Student: The target is the bacterial protease adapter ClpS: MSVQPVEHIEPQAAETELKPPPLFKVLLLNDDFTPMDFVVEVLQRFFHMNTERAVAIMLKVHHEGMAVCGVYPKDIAATKVAQVTEFARKNGHPLACTMEEA

The starting binder, with 85 residues, is: GNEFDFDEIFAKLDPKDRREFRRILREALKADREIYEKHRGVYKAVMPGGSDSARRELKRVRKEWRKFFKKFLRQFENIFEKALS

Computed backbone of the complex, before any changes:
Amino acid sequence: MSVQPVEHIEPQAAETELKPPPLFKVLLLNDDFTPMDFVVEVLQRFFHMNTERAVAIMLKVHHEGMAVCGVYPKDIAATKVAQVTEFARKNGHPLACTMEEA
Amino acid sequence: GNEFDFDEIFAKLDPKDRREFRRILREALKADREIYEKHRGVYKAVMPGGSDSARRELKRVRKEWRKFFKKFLRQFENIFEKALS
Repeated sequence: MSVQPVEHIEPQAAETELKPPPLFKVLLLNDDFTPMDFVVEVLQRFFHMNTERAVAIMLKVHHEGMAVCGVYPKDIAATKVAQVTEFARKNGHPLACTMEEA
Repeated sequence: GNEFDFDEIFAKLDPKDRREFRRILREALKADREIYEKHRGVYKAVMPGGSDSARRELKRVRKEWRKFFKKFLRQFENIFEKALS
């Protein structure tokens, strides 16, 4: 169990500590308005991809409508979604970033 | 990723084909940025549910860009077919 205190304690069986935490996919969605080089920058900055990998994922988003950018524990995935969304909106782009259980 | 993995295909390109892919990509990204900058005012005007005129213009811009992108995609496919043969 994490060192963080449990905010809503239910007297659940200790078995919950034996299960690995679920992982989450972080997804970028195509929107037809966000420039391709901005998508590449997002992939490099927030998902730490090199240029070739970032371009490959950007092309997949554009061609297939969406792409998985990485798989993370829930809190990290949520942080990635928030960071990408905030960055896109500050730059005037509607780029959508979501997460789903892997 | 099911049927097409750019990373896997790119790894198979010889140095000459990698340089050609990067050249085509650089041209595509430059063209995409130029189209966006040329029409930046229209993009901003439509964000809060703007006019039908602005939305029609944006749809026209996207249609022209898709035609342009198909040209680049065909060039990429030629390189990829070579790597897969």

Where do they meet?

Tutor: All structures and binding outcomes here are computed, not measured. The binder's three helices cover a nonpolar stretch of ClpS that includes Phe33, Pro35, Met36, Val55 and Leu59, bordered by charged Asp32, Asp37, Glu52 and Arg53. Each candidate makes swaps in the template, the best binder so far.

Student: Do D32G and K59A together weaken binding?

Tutor: Yes, predicted binding falls sharply, and no reliable complex emerges. The binder's own Asp32 hydrogen-bonds to the backbone of target Met36, which glycine's absent side chain cannot do. Binder Lys59 has no stable contact, but the swaps aren't separated.

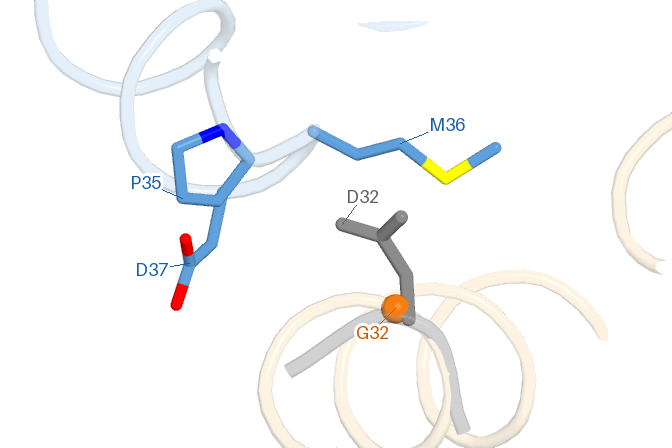
D32G beside target Pro35, Met36 and Asp37, with the old side chain gray, the new orange and the target blue. Each close-up shows one of several predicted models, with close polar atoms joined by dashes; the description keeps to bonds found in a majority of the models.

Student: Is L58R with W65F an upgrade over the template?

Tutor: No, it's a predicted sideways move. Arg58 gives up leucine's contact with target Phe33, while Phe65 keeps target Met36 and adds Asp32 and His62. Loss and gain may cancel.

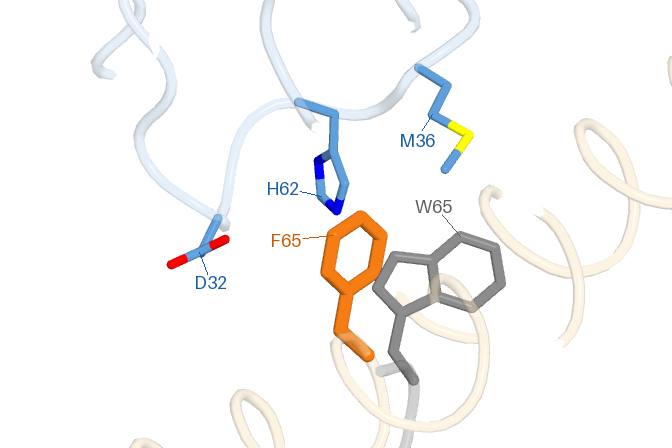
W65F with target Asp32, Met36 and His62.

Student: With L25K, does the binder hold on any differently?

Tutor: Yes, it is predicted to lose hold badly, with no dependable pose. Binder Leu25 rests against target Val55, and burying a charge there is probably costly.

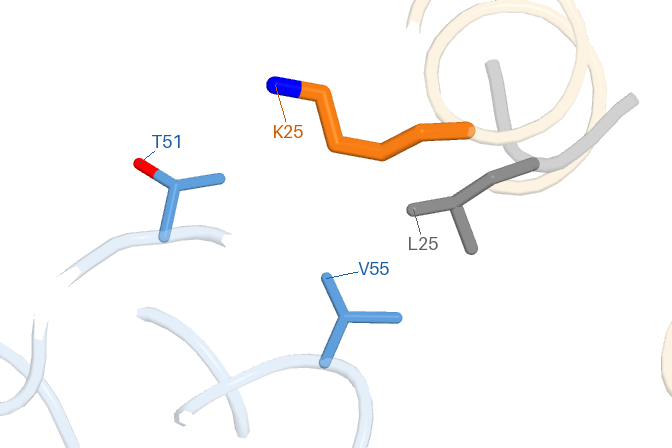
L25K near target Thr51 and Val55.

Student: So if I introduce D32Y and L73S, does binding go down?

Tutor: Yes, it drops steeply in the prediction, leaving the pose uncertain. The binder loses aspartate's hydrogen bond to target Met36 and leucine's contact with target His63. Either could matter.

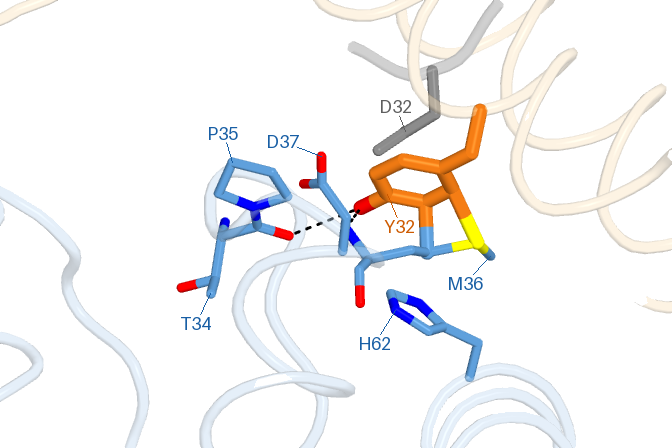
D32Y among target Thr34, Pro35, Met36, Asp37 and His62.

Student: Is R33H deleterious to binding?

Tutor: Yes, severely so in the model, which finds no convincing arrangement. Binder Arg33 lies against target Pro35 and forms a salt bridge with Asp37. Histidine, shorter and mostly uncharged, probably cannot replace that.

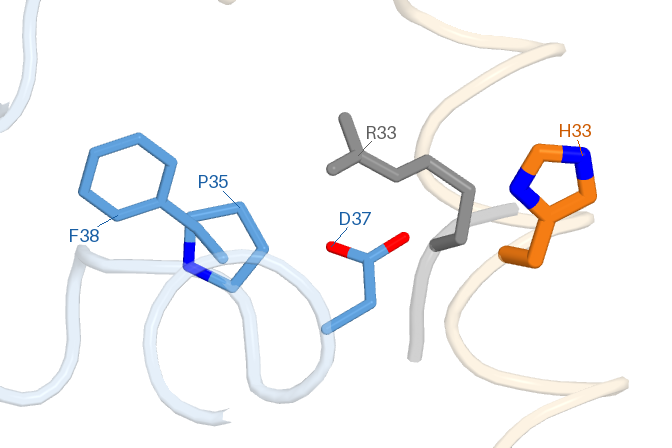
R33H near target Pro35, Asp37 and Phe38.

Student: Do R66F and F69M weaken binding?

Tutor: Yes, predicted binding declines and the pose becomes unreliable. The swaps remove a salt bridge to target Asp32 and a ring nestled against target Met36, Leu59 and His62, so the cause is ambiguous.

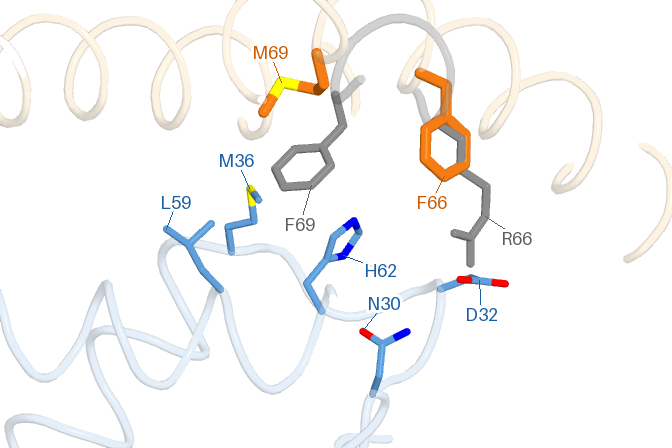
R66F and F69M with target Asn30, Asp32, Met36, Leu59 and His62.

Student: Is W65K an upgrade?

Tutor: Yes, a large predicted upgrade, and it becomes the template. Tryptophan touches target Met36, whereas lysine lies against Phe33. Binder Phe6 also gains target Lys60, and binder Phe10 gains Val55 and Ala56. Perhaps replacing a ring with a flexible, positive chain near target Asp32 lets the binder settle better.

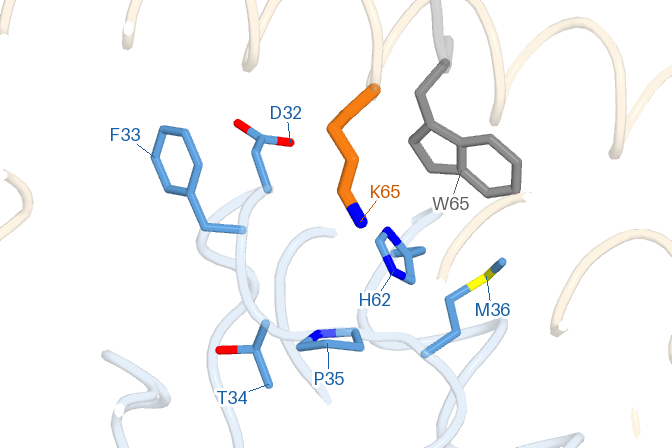
W65K with target Asp32, Phe33, Thr34, Pro35, Met36 and His62.

Student: Does R62D change the binder's hold?

Tutor: Yes, the modelled hold is far weaker. Binder Arg62 forms a salt bridge with target Asp32 and leans on Phe33. Aspartate loses both and puts negative charge beside negative charge, likely causing repulsion.

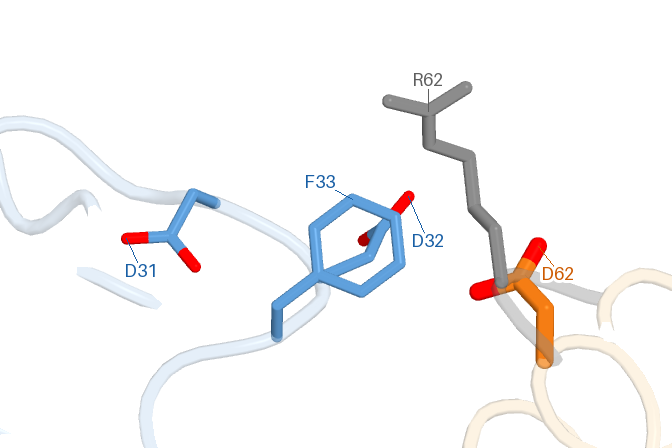
R62D facing target Asp31, Asp32 and Phe33.

Student: If I introduce R22N and L73Y, does binding go down?

Tutor: No, predicted binding goes up, and both swaps enter the template. Leu73 only grazes target His63, while the larger tyrosine covers Leu59 and His63. Binder Phe76 also reaches Leu59, as Phe6 and Phe72 leave it. In this comparison neither residue at binder position 22 makes a lasting contact, so tyrosine is the likelier cause, though it isn't isolated.

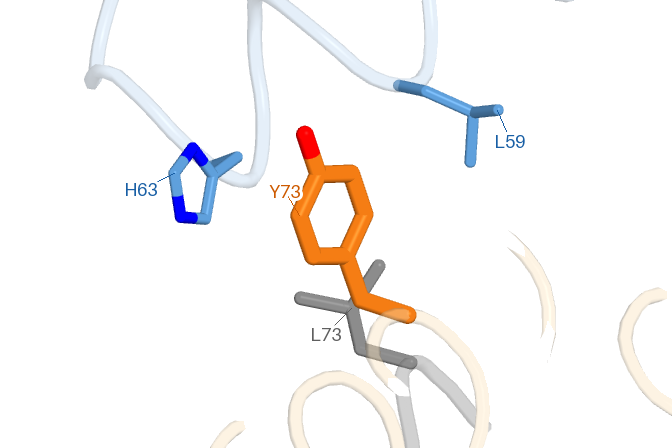
L73Y against target Leu59 and His63.

Student: Is L25F with E57L deleterious?

Tutor: Yes, the prediction is weaker. Phe25 keeps target Val55 and adds Met58, while binder position 57 stays off the interface. The contacts don't explain the decline; the ring may be too bulky, or E57L may carry a cost.

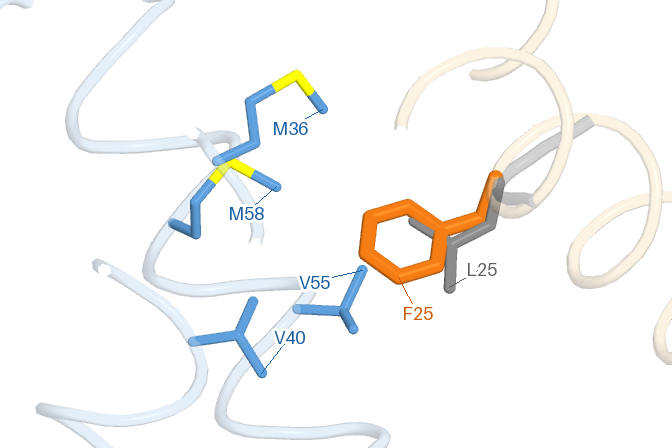
L25F with target Met36, Val40, Val55 and Met58.

Student: Does F76M weaken binding?

Tutor: Yes, in the prediction it does. Phenylalanine covers target Leu59, and methionine fails to stay in contact. Other contacts shuffle too, but a rigid ring seems to suit this spot.

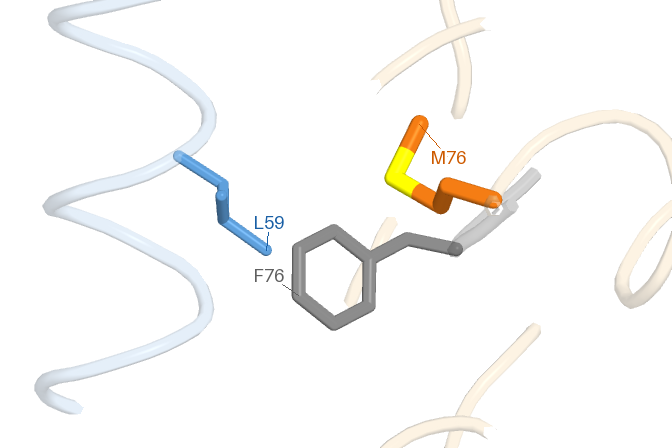
F76M near target Leu59.

Student: Is R62F an upgrade?

Tutor: No, it's a predicted downgrade. Phenylalanine still touches target Asp32 and Phe33 but cannot form the salt bridge. Together with R62D, this suggests that positive charge is best here, neutral poorer and negative worst.

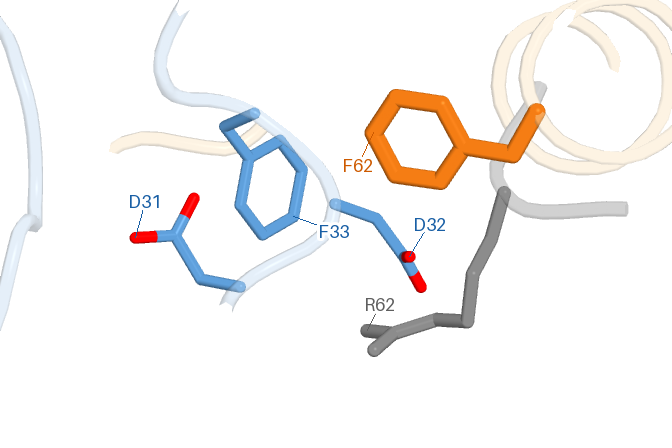
R62F beside target Asp31, Asp32 and Phe33.

Student: Does the F69Y variant hold on any differently?

Tutor: Yes, its computed grip is looser. Tyrosine retains target Met36 and His62 but loses Leu59 and His63. The added hydroxyl may shift the ring from a snug position.

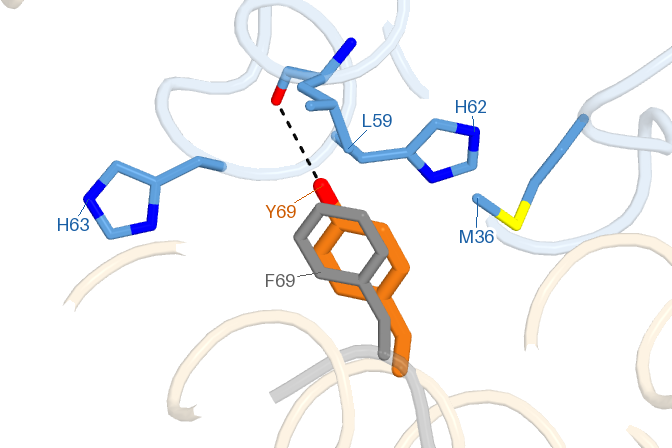
F69Y with target Met36, Leu59, His62 and His63.

Student: If I introduce F21L and A31G, does binding go down?

Tutor: Yes, it is expected to drop. Leucine loses phenylalanine's contact with target Val55. Binder position 31 has no regular partner either way, but glycine can destabilize a helix, so both may contribute.

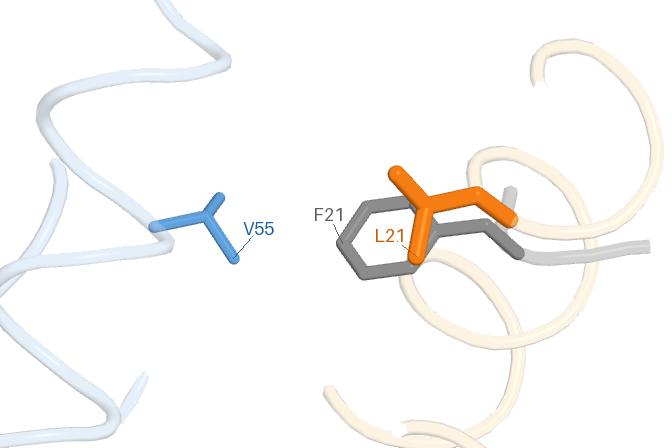
F21L near target Val55.

Student: Is F6Y with Y43F deleterious?

Tutor: No, it is predicted to be neutral. Tyr6 keeps target Ala56 and also touches Lys60, while Phe43 keeps target Phe33 but loses Pro94. Both positions remain aromatic, which may be enough.

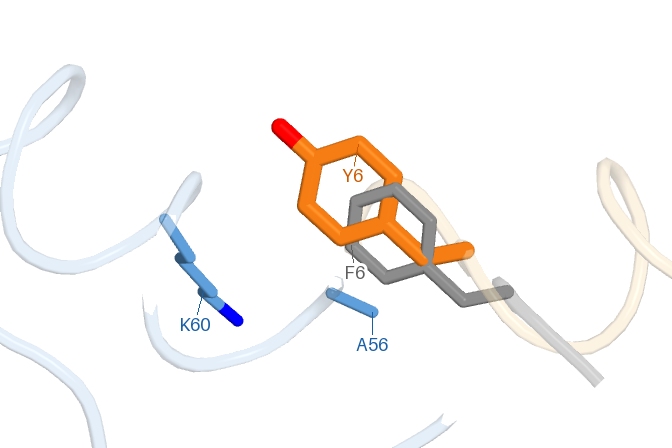
F6Y with target Ala56 and Lys60.

Student: Do Y36F and F80V weaken binding?

Tutor: Yes, according to the model. Phe36 preserves tyrosine's contacts with target Pro35 and His93, while Val80 loses a faint contact with target Leu59. Binder Phe69 and Tyr73 also leave Leu59 as Phe6 and Phe72 move in. Neither swap can be singled out.

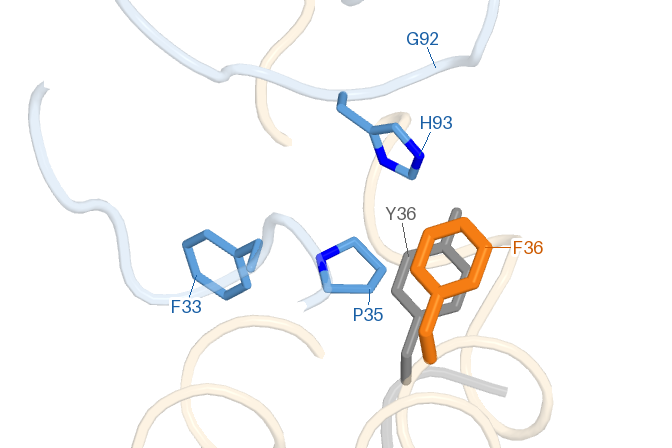
Y36F with target Phe33, Pro35, Gly92 and His93.

Student: Is N2E an upgrade?

Tutor: No, predicted binding is about level, so the template stays. Asn2, in a binder loop, has no persistent contact, and glutamate merely brushes target His63.

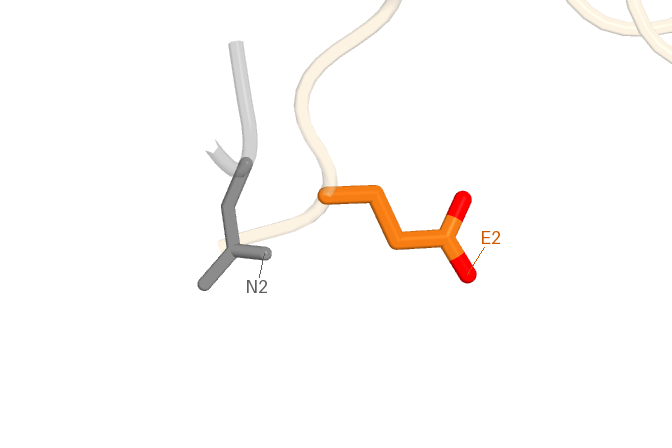
N2E, with the old binder laid onto the new pose and no target residue close enough to draw.

Student: Which design comes out best overall?

Tutor: The one carrying W65K, R22N and L73Y, with a confidently modelled interface and far better predicted binding than the start: GNEFDFDEIFAKLDPKDRREFNRILREALKADREIYEKHRGVYKAVMPGGSDSARRELKRVRKEKRKFFKKFYRQFENIFEKALS

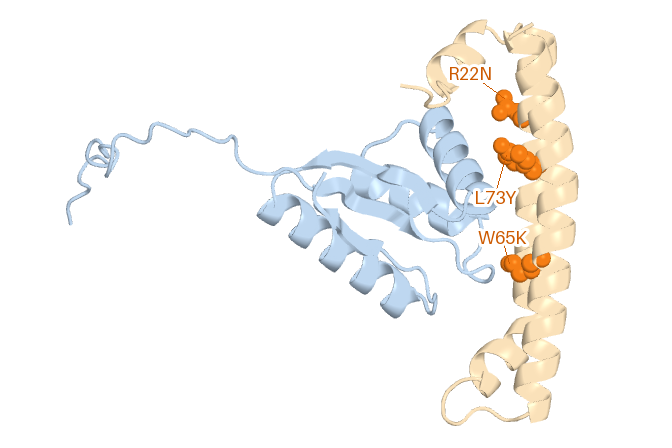
The final complex, target pale blue and binder pale orange, with side chains that differ from the start as orange spheres.

Student: So what does this target want from a binder?

Tutor: The predictions favor positive side chains facing its acidic residues: binder Arg33 for target Asp37, and Arg62 for target Asp32, alongside Arg66. They also strongly favor lysine over tryptophan at binder position 65, which ends up against that same aspartate.

The nonpolar surface appears to want well-fitted hydrophobic partners: binder Leu25 and Phe21 on target Val55, and binder Phe69, Tyr73 and Phe76 around target Leu59. The binder's Asp32 looks worth keeping for its hydrogen bond to the backbone of target Met36, though it is only ever changed in paired swaps.

The predictions argue against a charge at binder position 25, an acid facing target Asp32, replacing Arg33 or Arg62, a hydroxyl on Phe69, and giving up the ring of Phe76.